# Tuning a minibinder against a RimJ/RimL family N-acetyltransferase

The target is a protein N-acetyltransferase of the RimJ/RimL family, from Eubacteriales.

Target sequence: MKLEKFSDKDKGLYKELVFNEEAMKMNLGRAFTKEEAEMFFQAVLEQNAEEGVLGFYKVCVSDSGEDEFIGMGALNDNEEFGAVEIEYMLLPKFWNRGLGTELAKILIAMSKDSGYERVVAITDPDNTYSKKILAKEGFSLAKEYVNDDGEPAELYMM

Starting binder sequence: RRRRSEAFDRLFDALEAVLDAAEELPDEDDEERIRALEELIDAQDYSDSLKDFLKEVVESSNPDELRRYSETIREFRNLRGLIF

Folding the sequences together gives this model.
């Protein structure tokens, strides 16, 4: 499994992910519009231009001697908890193959270069896929709350 | 509550400034309007990547697309804790 920060050339891969309704269901509740994808990809590029481990990563696997795009991983600053926040999203056809667990392990290992001692992940309470991965990696539920958008959220910490 | 990165806020501020300036310019001559907006963009302390993005929006967006950008900024400024 290979992680590389999204760059200009990767807009098409980013759009494949964020235009997928099923992948985006537990994030935004819907796919991005064209304008949202253009704007947020530009914000991804601005964040990725900063030095260090924080940023947004394209995730690829080699299966037949060719790299295949499977989704995104991210490491972000969570100032509220003084922690690095991990995020991951795979295209649905790669779910339930242990690939999300492998990605989470890599993101946790990368977090050791962030300068933070603690790792957090925030997910929708109904995201059973993500919760299974977090449990396997040794995360514990630390907080249940309603976010500013009025949606239920759960914070996991290790 | 999730927090947005400062990169997202910088993007929203930059795009909004360009869209506001576009509304104030005469709409009789698209080429002159685009040239004026690109001069404004170039005068700002933006990254080259951000300048290129803003120029592409100005050059290639019809009025409906510009309106959708404005609506998106307004929507996501009110949605705190959403990060992608």
């Amino acid at each position: 499994m290979k992680l590389e920060k999204f760059s200009d050339k990767d807009k098409g891969l980013y759009k494949e992910l964020v235009f997928n309704e099923e992948a985006m269901k537990m994030n935004l509740g819907r796919a991005f519009t064209k304008e949202e994808a253009e704007m947020f990809f530009q914000a991804v590029l601005e964040q990725n231009a900063e030095e260090g481990v924080l940023g947004f990563y394209k995730v690829c696997v080699s299966d037949s001697g060719e790299d295949e795009f499977i989704g995104m991983g991210a490491l972000n600053d969570n100032e509220e908890f003084g922690a690095v926040e991990i995020e991951y999203m795979l295209l649905p056809k790669f779910w339930n193959r242990g690939l999300g667990t492998e990605l989470a392990k890599i993101l946790i290992a990368m977090s050791k270069d962030s300068g933070y001692e603690r790792v957090v992940a925030i997910t929708d309470p109904d995201n059973t896929y993500s919760k299974k991965i977090l449990a396997k990696e040794g995360f514990s539920l630390a907080k249940e709350y309603v976010n500013d958008d009025g949606e239920p959220a759960e914070l996991y910490m290790m | 509550r999730r927090r947005r990165s400062e990169a997202f806020d910088r993007l929203f501020d930059a795009l909004e400034a360009v869209l506001d300036a576009a509304e104030e310019l005469p709409d009789e001559d698209d080429e002159e309007r685009i040239r004026a907006l690109e001069e404004l963009i170039d005068a700002q302390d933006y990254s080259d990547s951000l300048k290129d993005f803003l120029k592409e929006v100005v050059e290639s967006s019809n009025p409906d697309e510009l309106r959708r950008y404005s609506e998106t900024i307004r929507e996501f400024r009110n949605l705190r804790g959403l990060i992608f």

Every structure and every effect on binding described here comes from computer prediction, with no laboratory measurement behind it.

## Step 1: R1M

The predicted effect of R1M on binding is essentially nil. The arginine at the binder's N-terminus forms a salt bridge with the target's D148, while methionine rests against the target's Y145 instead. Either the two contacts are worth about the same or this end of the chain contributes little. The starting design stays.

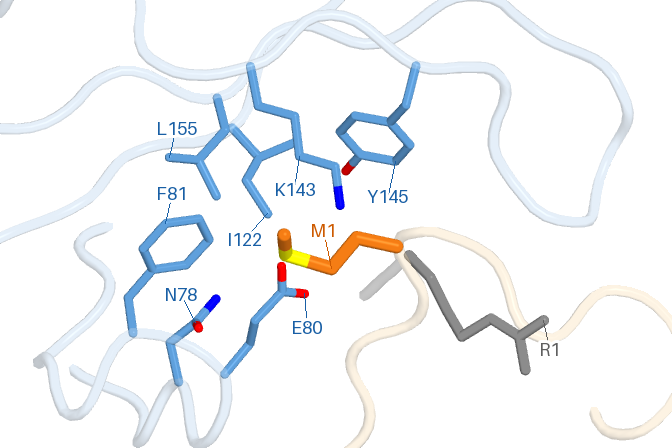
R1M, with the old side chain in gray, the new one in orange and target residues, including E80, I122 and Y145, in blue. Here and below, any dashes link polar atoms that lie close in one sampled model; the text counts only contacts that most of the models share.

## Step 2: G81R

With G81R present, the binder's hold on the target is predicted to tighten. Glycine 81, in the binder's C-terminal loop, makes no lasting contact. Arginine reaches three target residues, hydrogen bonding to the backbone of N27, lying against N147 and forming a salt bridge with D149.

Elsewhere, the binder's Y69 picks up the target's E38, while its R1 and R80 lose their bonds to the target's D148 and D149. A long, positive hydrogen bond donor near acidic residues seems to more than repay those losses. G81R is carried forward.

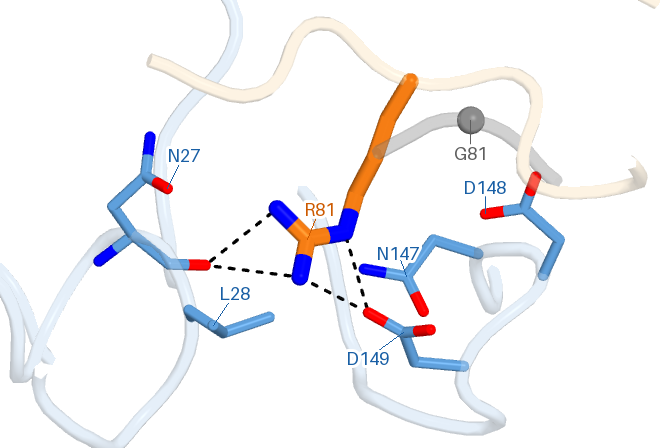
G81R beside the target's N27, L28, N147, D148 and D149.

## Step 3: F53T

Modelling F53T suggests much poorer binding than the best design so far. F53, in the binder's third helix, lies against the target's E38 and Q42. Threonine touches both, and M39 too, but the whole binder shifts. Its R10 swaps the target's E50 for E46, and its L11 and F12 lose the target's Q42 and M39, respectively.

The broad ring probably helps seat the binder against this target helix in a way that a small, polar side chain cannot. F53 stays.

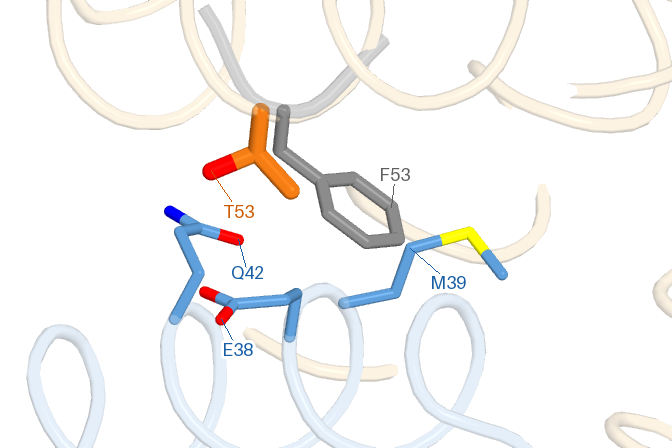
F53T with the target's E38, M39 and Q42, the old binder laid onto the new pose.

## Step 4: S49M/F53R

The S49M/F53R variant shows sharply reduced binding in the prediction. Before the change, the binder's S49 hydrogen bonds to the target's Q42 through both side chain and backbone, and F53 leans on that same glutamine. Afterward, the model cannot place the binder reliably, so there are no new contacts to interpret.

Losing the ring may hurt as it did in step 3, but the serine's hydroxyl disappears too, and the effects cannot be separated. Both mutations are dropped.

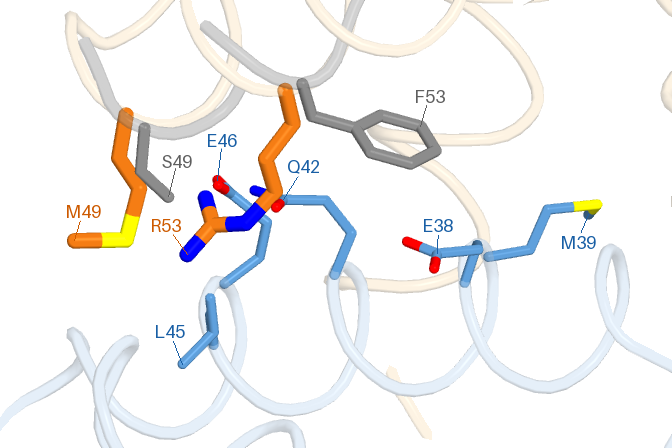
S49M/F53R laid onto the earlier design's pose, near the target's E38, M39, Q42, L45 and E46.

## Step 5: R2I/R10K

The R2I/R10K variant's predicted affinity is maintained. In the binder's N-terminal loop, R2 only grazes the target's D77, whereas isoleucine finds a hydrophobic partner in the target's I122. In the first helix, lysine keeps R10's charge but loses its salt bridge with the target's E50. A gain may offset a loss, or both may be minor. Neither mutation is kept.

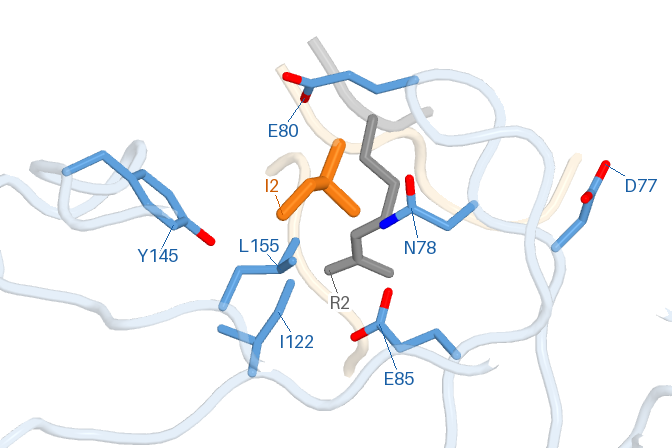
R2I among target residues including D77, E85 and I122.

## Step 6: E75M/L82F

For E75M/L82F, the computed effect on binding is unfavorable. E75, in the binder's fourth helix, pairs with the target's R30 but also sits near the like-charged E36. Methionine gives up both attraction and repulsion, hardly reaching either residue.

In the C-terminal loop, phenylalanine keeps L82's contact with the target's E87 and adds N76. The binder's R80 gains a salt bridge with the target's D148, and its R81 leaves the target's N147. A bulky ring may be awkward in these polar surroundings, though the contacts do not single out a cause. The pair is discarded.

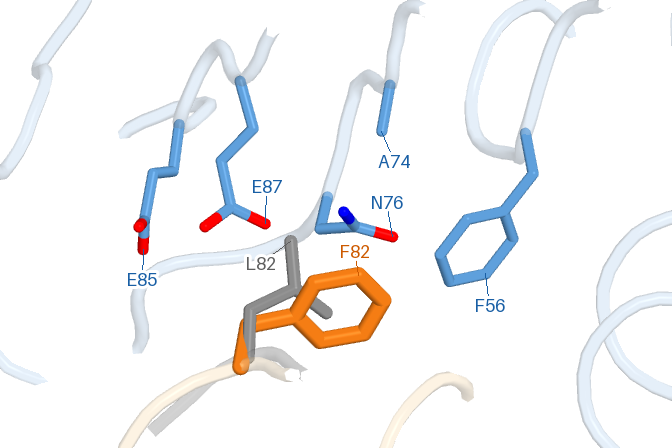
L82F with the target's F56, A74, N76, E85 and E87.

## Step 7: R1F/E75A

With R1F/E75A in place, the binder's grip is expected to hold. Its R1 now only brushes the target's E80, and phenylalanine finds no stable partner. Alanine at 75 removes the salt bridge with the target's R30, while the binder's R80 again pairs with the target's D148.

The bridge to R30 therefore looks dispensable, perhaps because repulsion from the target's E36 offsets it. The best design so far is unchanged.

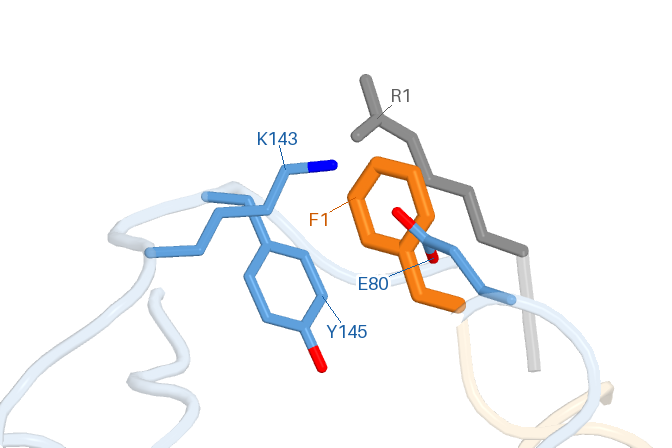
R1F near the target's E80, K143 and Y145, the old binder laid onto the new pose.

## Step 8: R1Q/R81F

Modelling R1Q/R81F points to weaker binding. Glutamine at the binder's N-terminus settles against the target's Y145. Phenylalanine at 81 gives up arginine's contacts with the target's N27, N147 and D149 and lies against F32 and F40 instead. The binder's I83 loses the target's F32, and its Y69 loses the target's E38.

Since position 1 has tolerated other substitutions, R81F is the likelier cause. Its ring may compete with I83 for a hydrophobic patch while leaving the polar partners unserved. Neither mutation is kept.

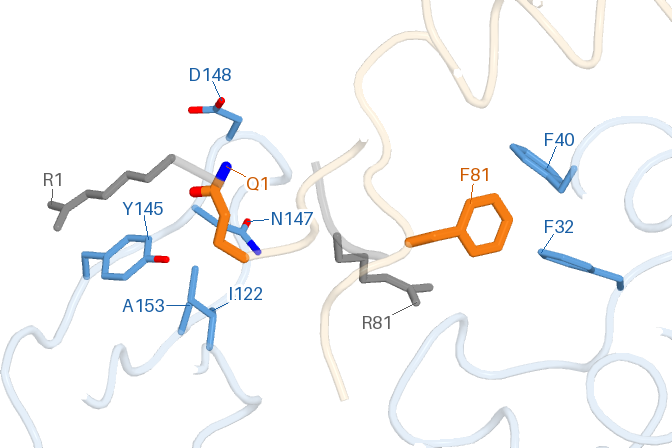
R1Q/R81F with target residues including F32, F40, Y145 and N147, the old binder laid onto the new pose.

## Step 9: L50M/I83V

The L50M/I83V variant shows about the same modelled binding. In the binder's third helix, methionine makes fuller contact with the target's Q42 and E46 than leucine does. In the C-terminal loop, I83 touches the target's L28, F32 and F40, but the smaller valine reaches only F32. Packing gained in one place may balance packing lost in the other, and the pair is set aside.

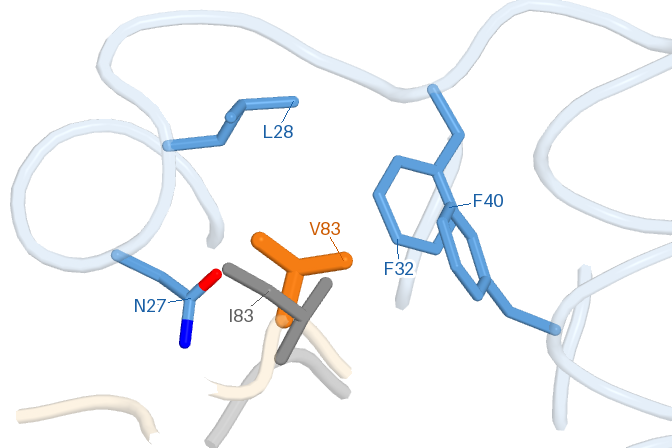
I83V beside the target's N27, L28, F32 and F40.

## Step 10: Y69K/F84L

Predicted affinity falls steeply for Y69K/F84L. Y69, in the binder's fourth helix, spreads across the target's E35, E38 and M39, while lysine offers only a salt bridge with E35. The binder's last residue, F84, nestles among the target's F56, M72, E87, Y88 and M89, with a backbone hydrogen bond to Y14. Leucine just skims that pocket.

The binder's F12, F53 and E65 also lose contacts. Both rings probably supply packing that their replacements cannot, though their shares of the loss are unknown. Both rings stay.

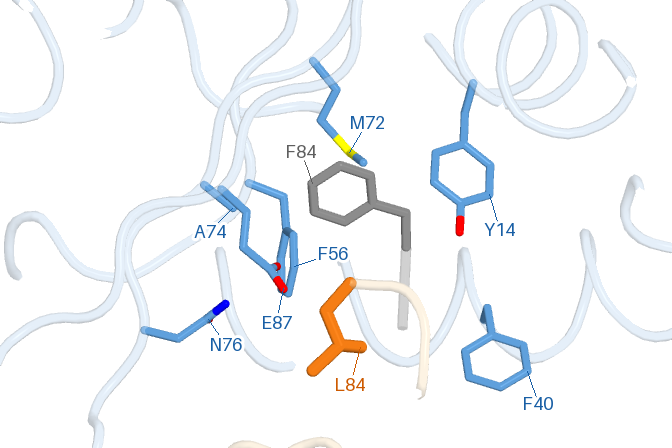
F84L with target residues including Y14, F40, F56, M72 and E87.

## Step 11: F8M

The prediction for F8M is neutral. F8, in the binder's first helix, sits against the target's F40, A43 and F56. Methionine keeps the first two and loses F56, and the binder's R81 slips off the target's N147. A sizeable hydrophobic side chain appears to be enough here, even without a ring. With nothing gained, F8 remains.

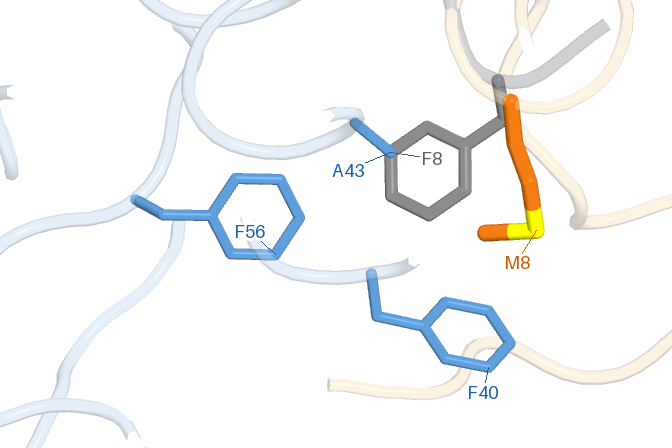
F8M against the target's F40, A43 and F56.

## Step 12: S49R/E65N

With S49R/E65N, the binder's hold is predicted to loosen greatly. Arginine at 49 forms a salt bridge with the target's D8 and touches Q42 and L45, but serine's hydrogen bonds to Q42 are gone. In the fourth helix, asparagine loses E65's salt bridge with the target's K34 and only grazes E35.

The binder's R1 and R80 regain bonds to the target's D148 and D149, while its R68, Y69 and R81 each lose some packing. As in step 4, a long side chain may be a poor substitute for serine's close hydrogen bonding, but E65N could also be responsible. The pair is dropped.

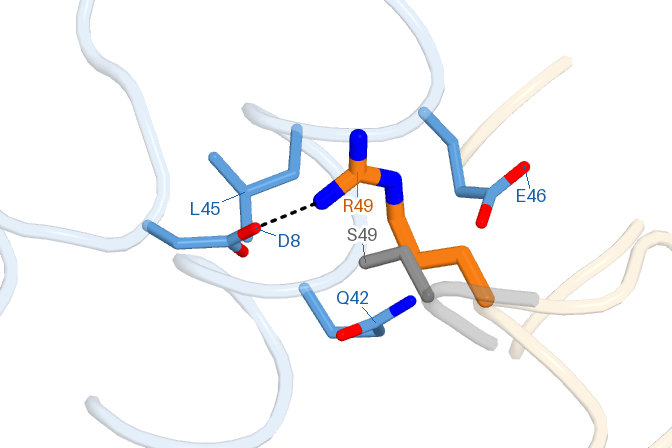
S49R near the target's D8, Q42, L45 and E46.

## Step 13: R3K/R68F

Modelling R3K/R68F suggests far weaker binding. Lysine in the binder's N-terminal loop gains a salt bridge with the target's E79, which R3 scarcely reaches. In the fourth helix, R68 lies along the target's E35 and pairs with its charge, whereas phenylalanine makes no lasting contact.

The neighboring binder residues E65, Y69 and T72 lose the target's K34, E38 and E36, respectively. This pattern suggests that R68 helps fasten the helix to an acidic surface where a ring has little to offer. Neither mutation is kept.

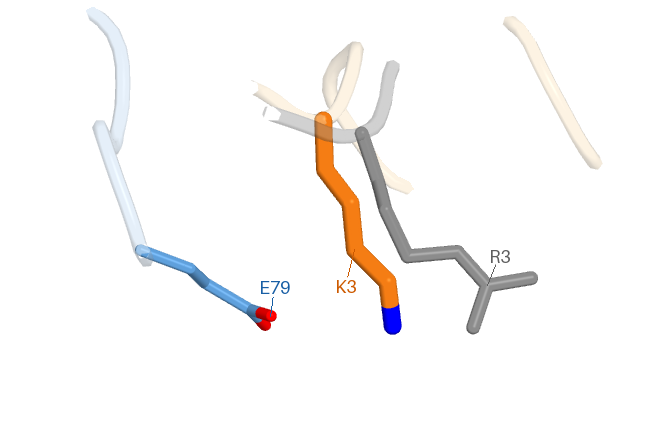
R3K beside the target's E79.

## Step 14: L11V/L79Q

The L11V/L79Q variant shows improved binding in the prediction. In the binder's first helix, valine keeps L11's contacts with the target's Q42 and A43 but no longer reaches M39. In the C-terminal loop, L79 rests against the target's D148, while glutamine only brushes D149. The binder's R10 gains a salt bridge with the target's E46, and its R81 loses the target's N147.

Valine might let the helix settle more comfortably, and glutamine might suit an acidic neighborhood better than leucine. The contacts do not clearly explain the gain, and neither mutation is tested alone. Both join G81R in the best design so far.

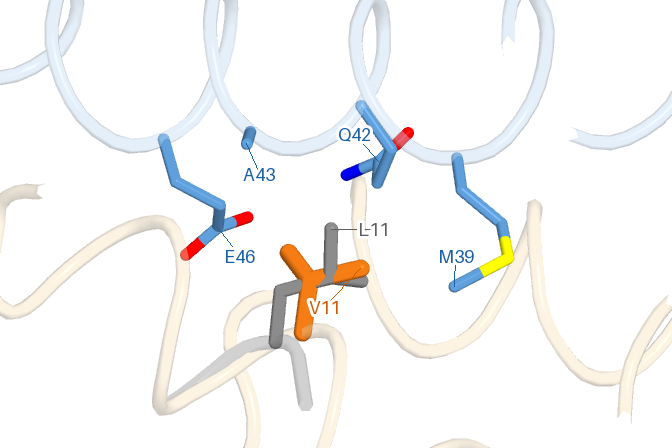
L11V with the target's M39, Q42, A43 and E46.

## Step 15: R3K/I83L

Computed affinity holds steady for R3K/I83L. The binder's R3 has no stable partner, and lysine only just reaches the target's E79. Leucine at 83 keeps the target's F40 but loses F32, so this position seems to accept several aliphatic shapes. The tolerance of R3K here also points toward R68F as the problem in step 13, although the background differs. The pair is not adopted.

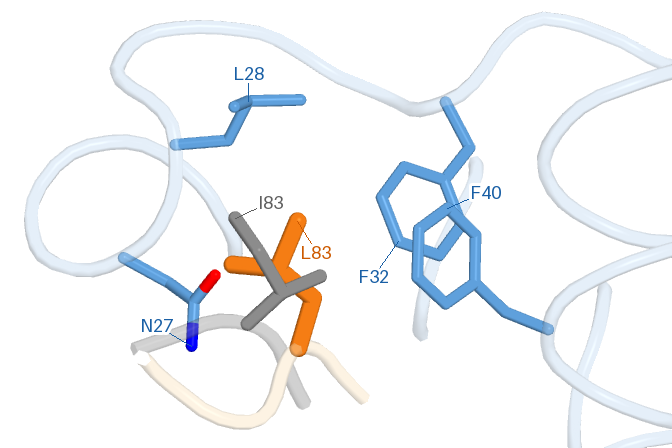
I83L beside the target's N27, L28, F32 and F40.

## Step 16: R1S/L82R

R1S/L82R is predicted to have little effect on binding. Serine at the binder's N-terminus sits against the target's E80, which R1 only grazed. L82 makes glancing contact with the target's N27 and E85, while arginine forms salt bridges with E85 and E87. The charges match, but the cost of stripping water from them may cancel the benefit. Neither mutation is carried forward.

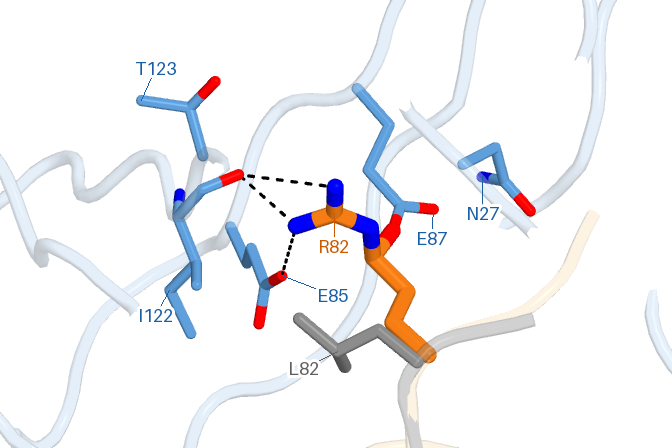
L82R with target residues including N27, E85 and E87.

## Step 17: L82R

With L82R alone, the binder's hold is expected to stay about the same. This time the arginine merely brushes the target's F40 and E87, and the salt bridges of step 16 do not appear. Their absence suggests they are not a dependable feature of this binder loop. L82 stays.

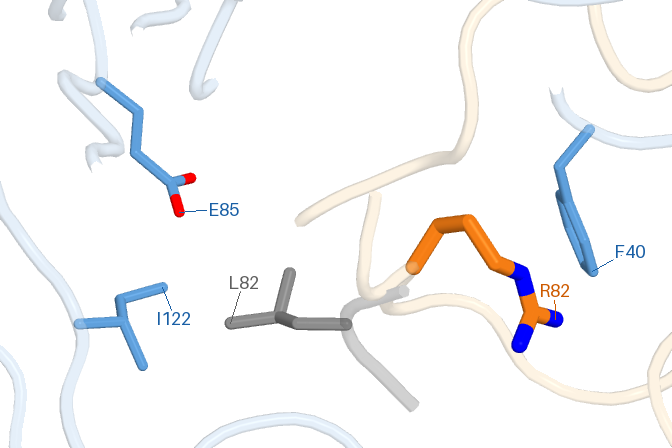
L82R near the target's F40, E85 and I122.

## The final design

The best design overall comes from step 14 and carries L11V/L79Q/G81R. It is predicted to bind far better than the starting design, and its modelled interface is confident.

Final binder sequence: RRRRSEAFDRVFDALEAVLDAAEELPDEDDEERIRALEELIDAQDYSDSLKDFLKEVVESSNPDELRRYSETIREFRNQRRLIF

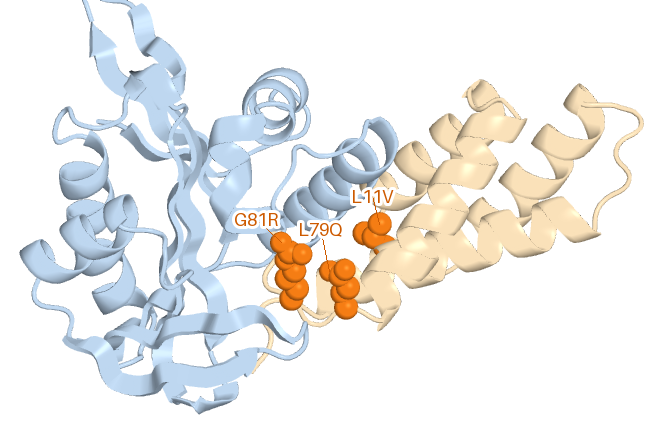
The final complex, with the target in pale blue, the binder in pale orange and the side chains changed from the start as orange spheres.

## What this target wants from a binder

The predictions favor broad coverage of the target helix running from K34 to Q47. The binder's F12, L15, F53, Y69, T72 and I73 gather around the target's M39, while F8 and F76 meet the target's F40. The ring at 53 has the clearest support, and the one at 69 also looks worth keeping. Methionine can serve at 8, and valine at 11 is favored together with glutamine at 79.

Polar contacts frame this core. The models favor keeping the binder's S49 for the target's Q42, R68 for the target's E35, and E65 for the target's K34, though each was changed only as part of a pair.

In the binder's C-terminal loop, the predictions favor arginine at 81, bonding to the target's N27 backbone near D149. They also favor an aliphatic residue at 83 and phenylalanine at 84, in the pocket lined by the target's F56, M72 and M89. Binder positions 1 to 3 appear forgiving, and 75 can do without its charge.

The changes to avoid, by these predictions, are shrinking F53, trading away the rings at 69 and 84 together, and probably putting long side chains at 49 or phenylalanine at 68 or 81. A new salt bridge is no guarantee of better predicted binding, especially when it comes at the cost of existing packing or hydrogen bonds.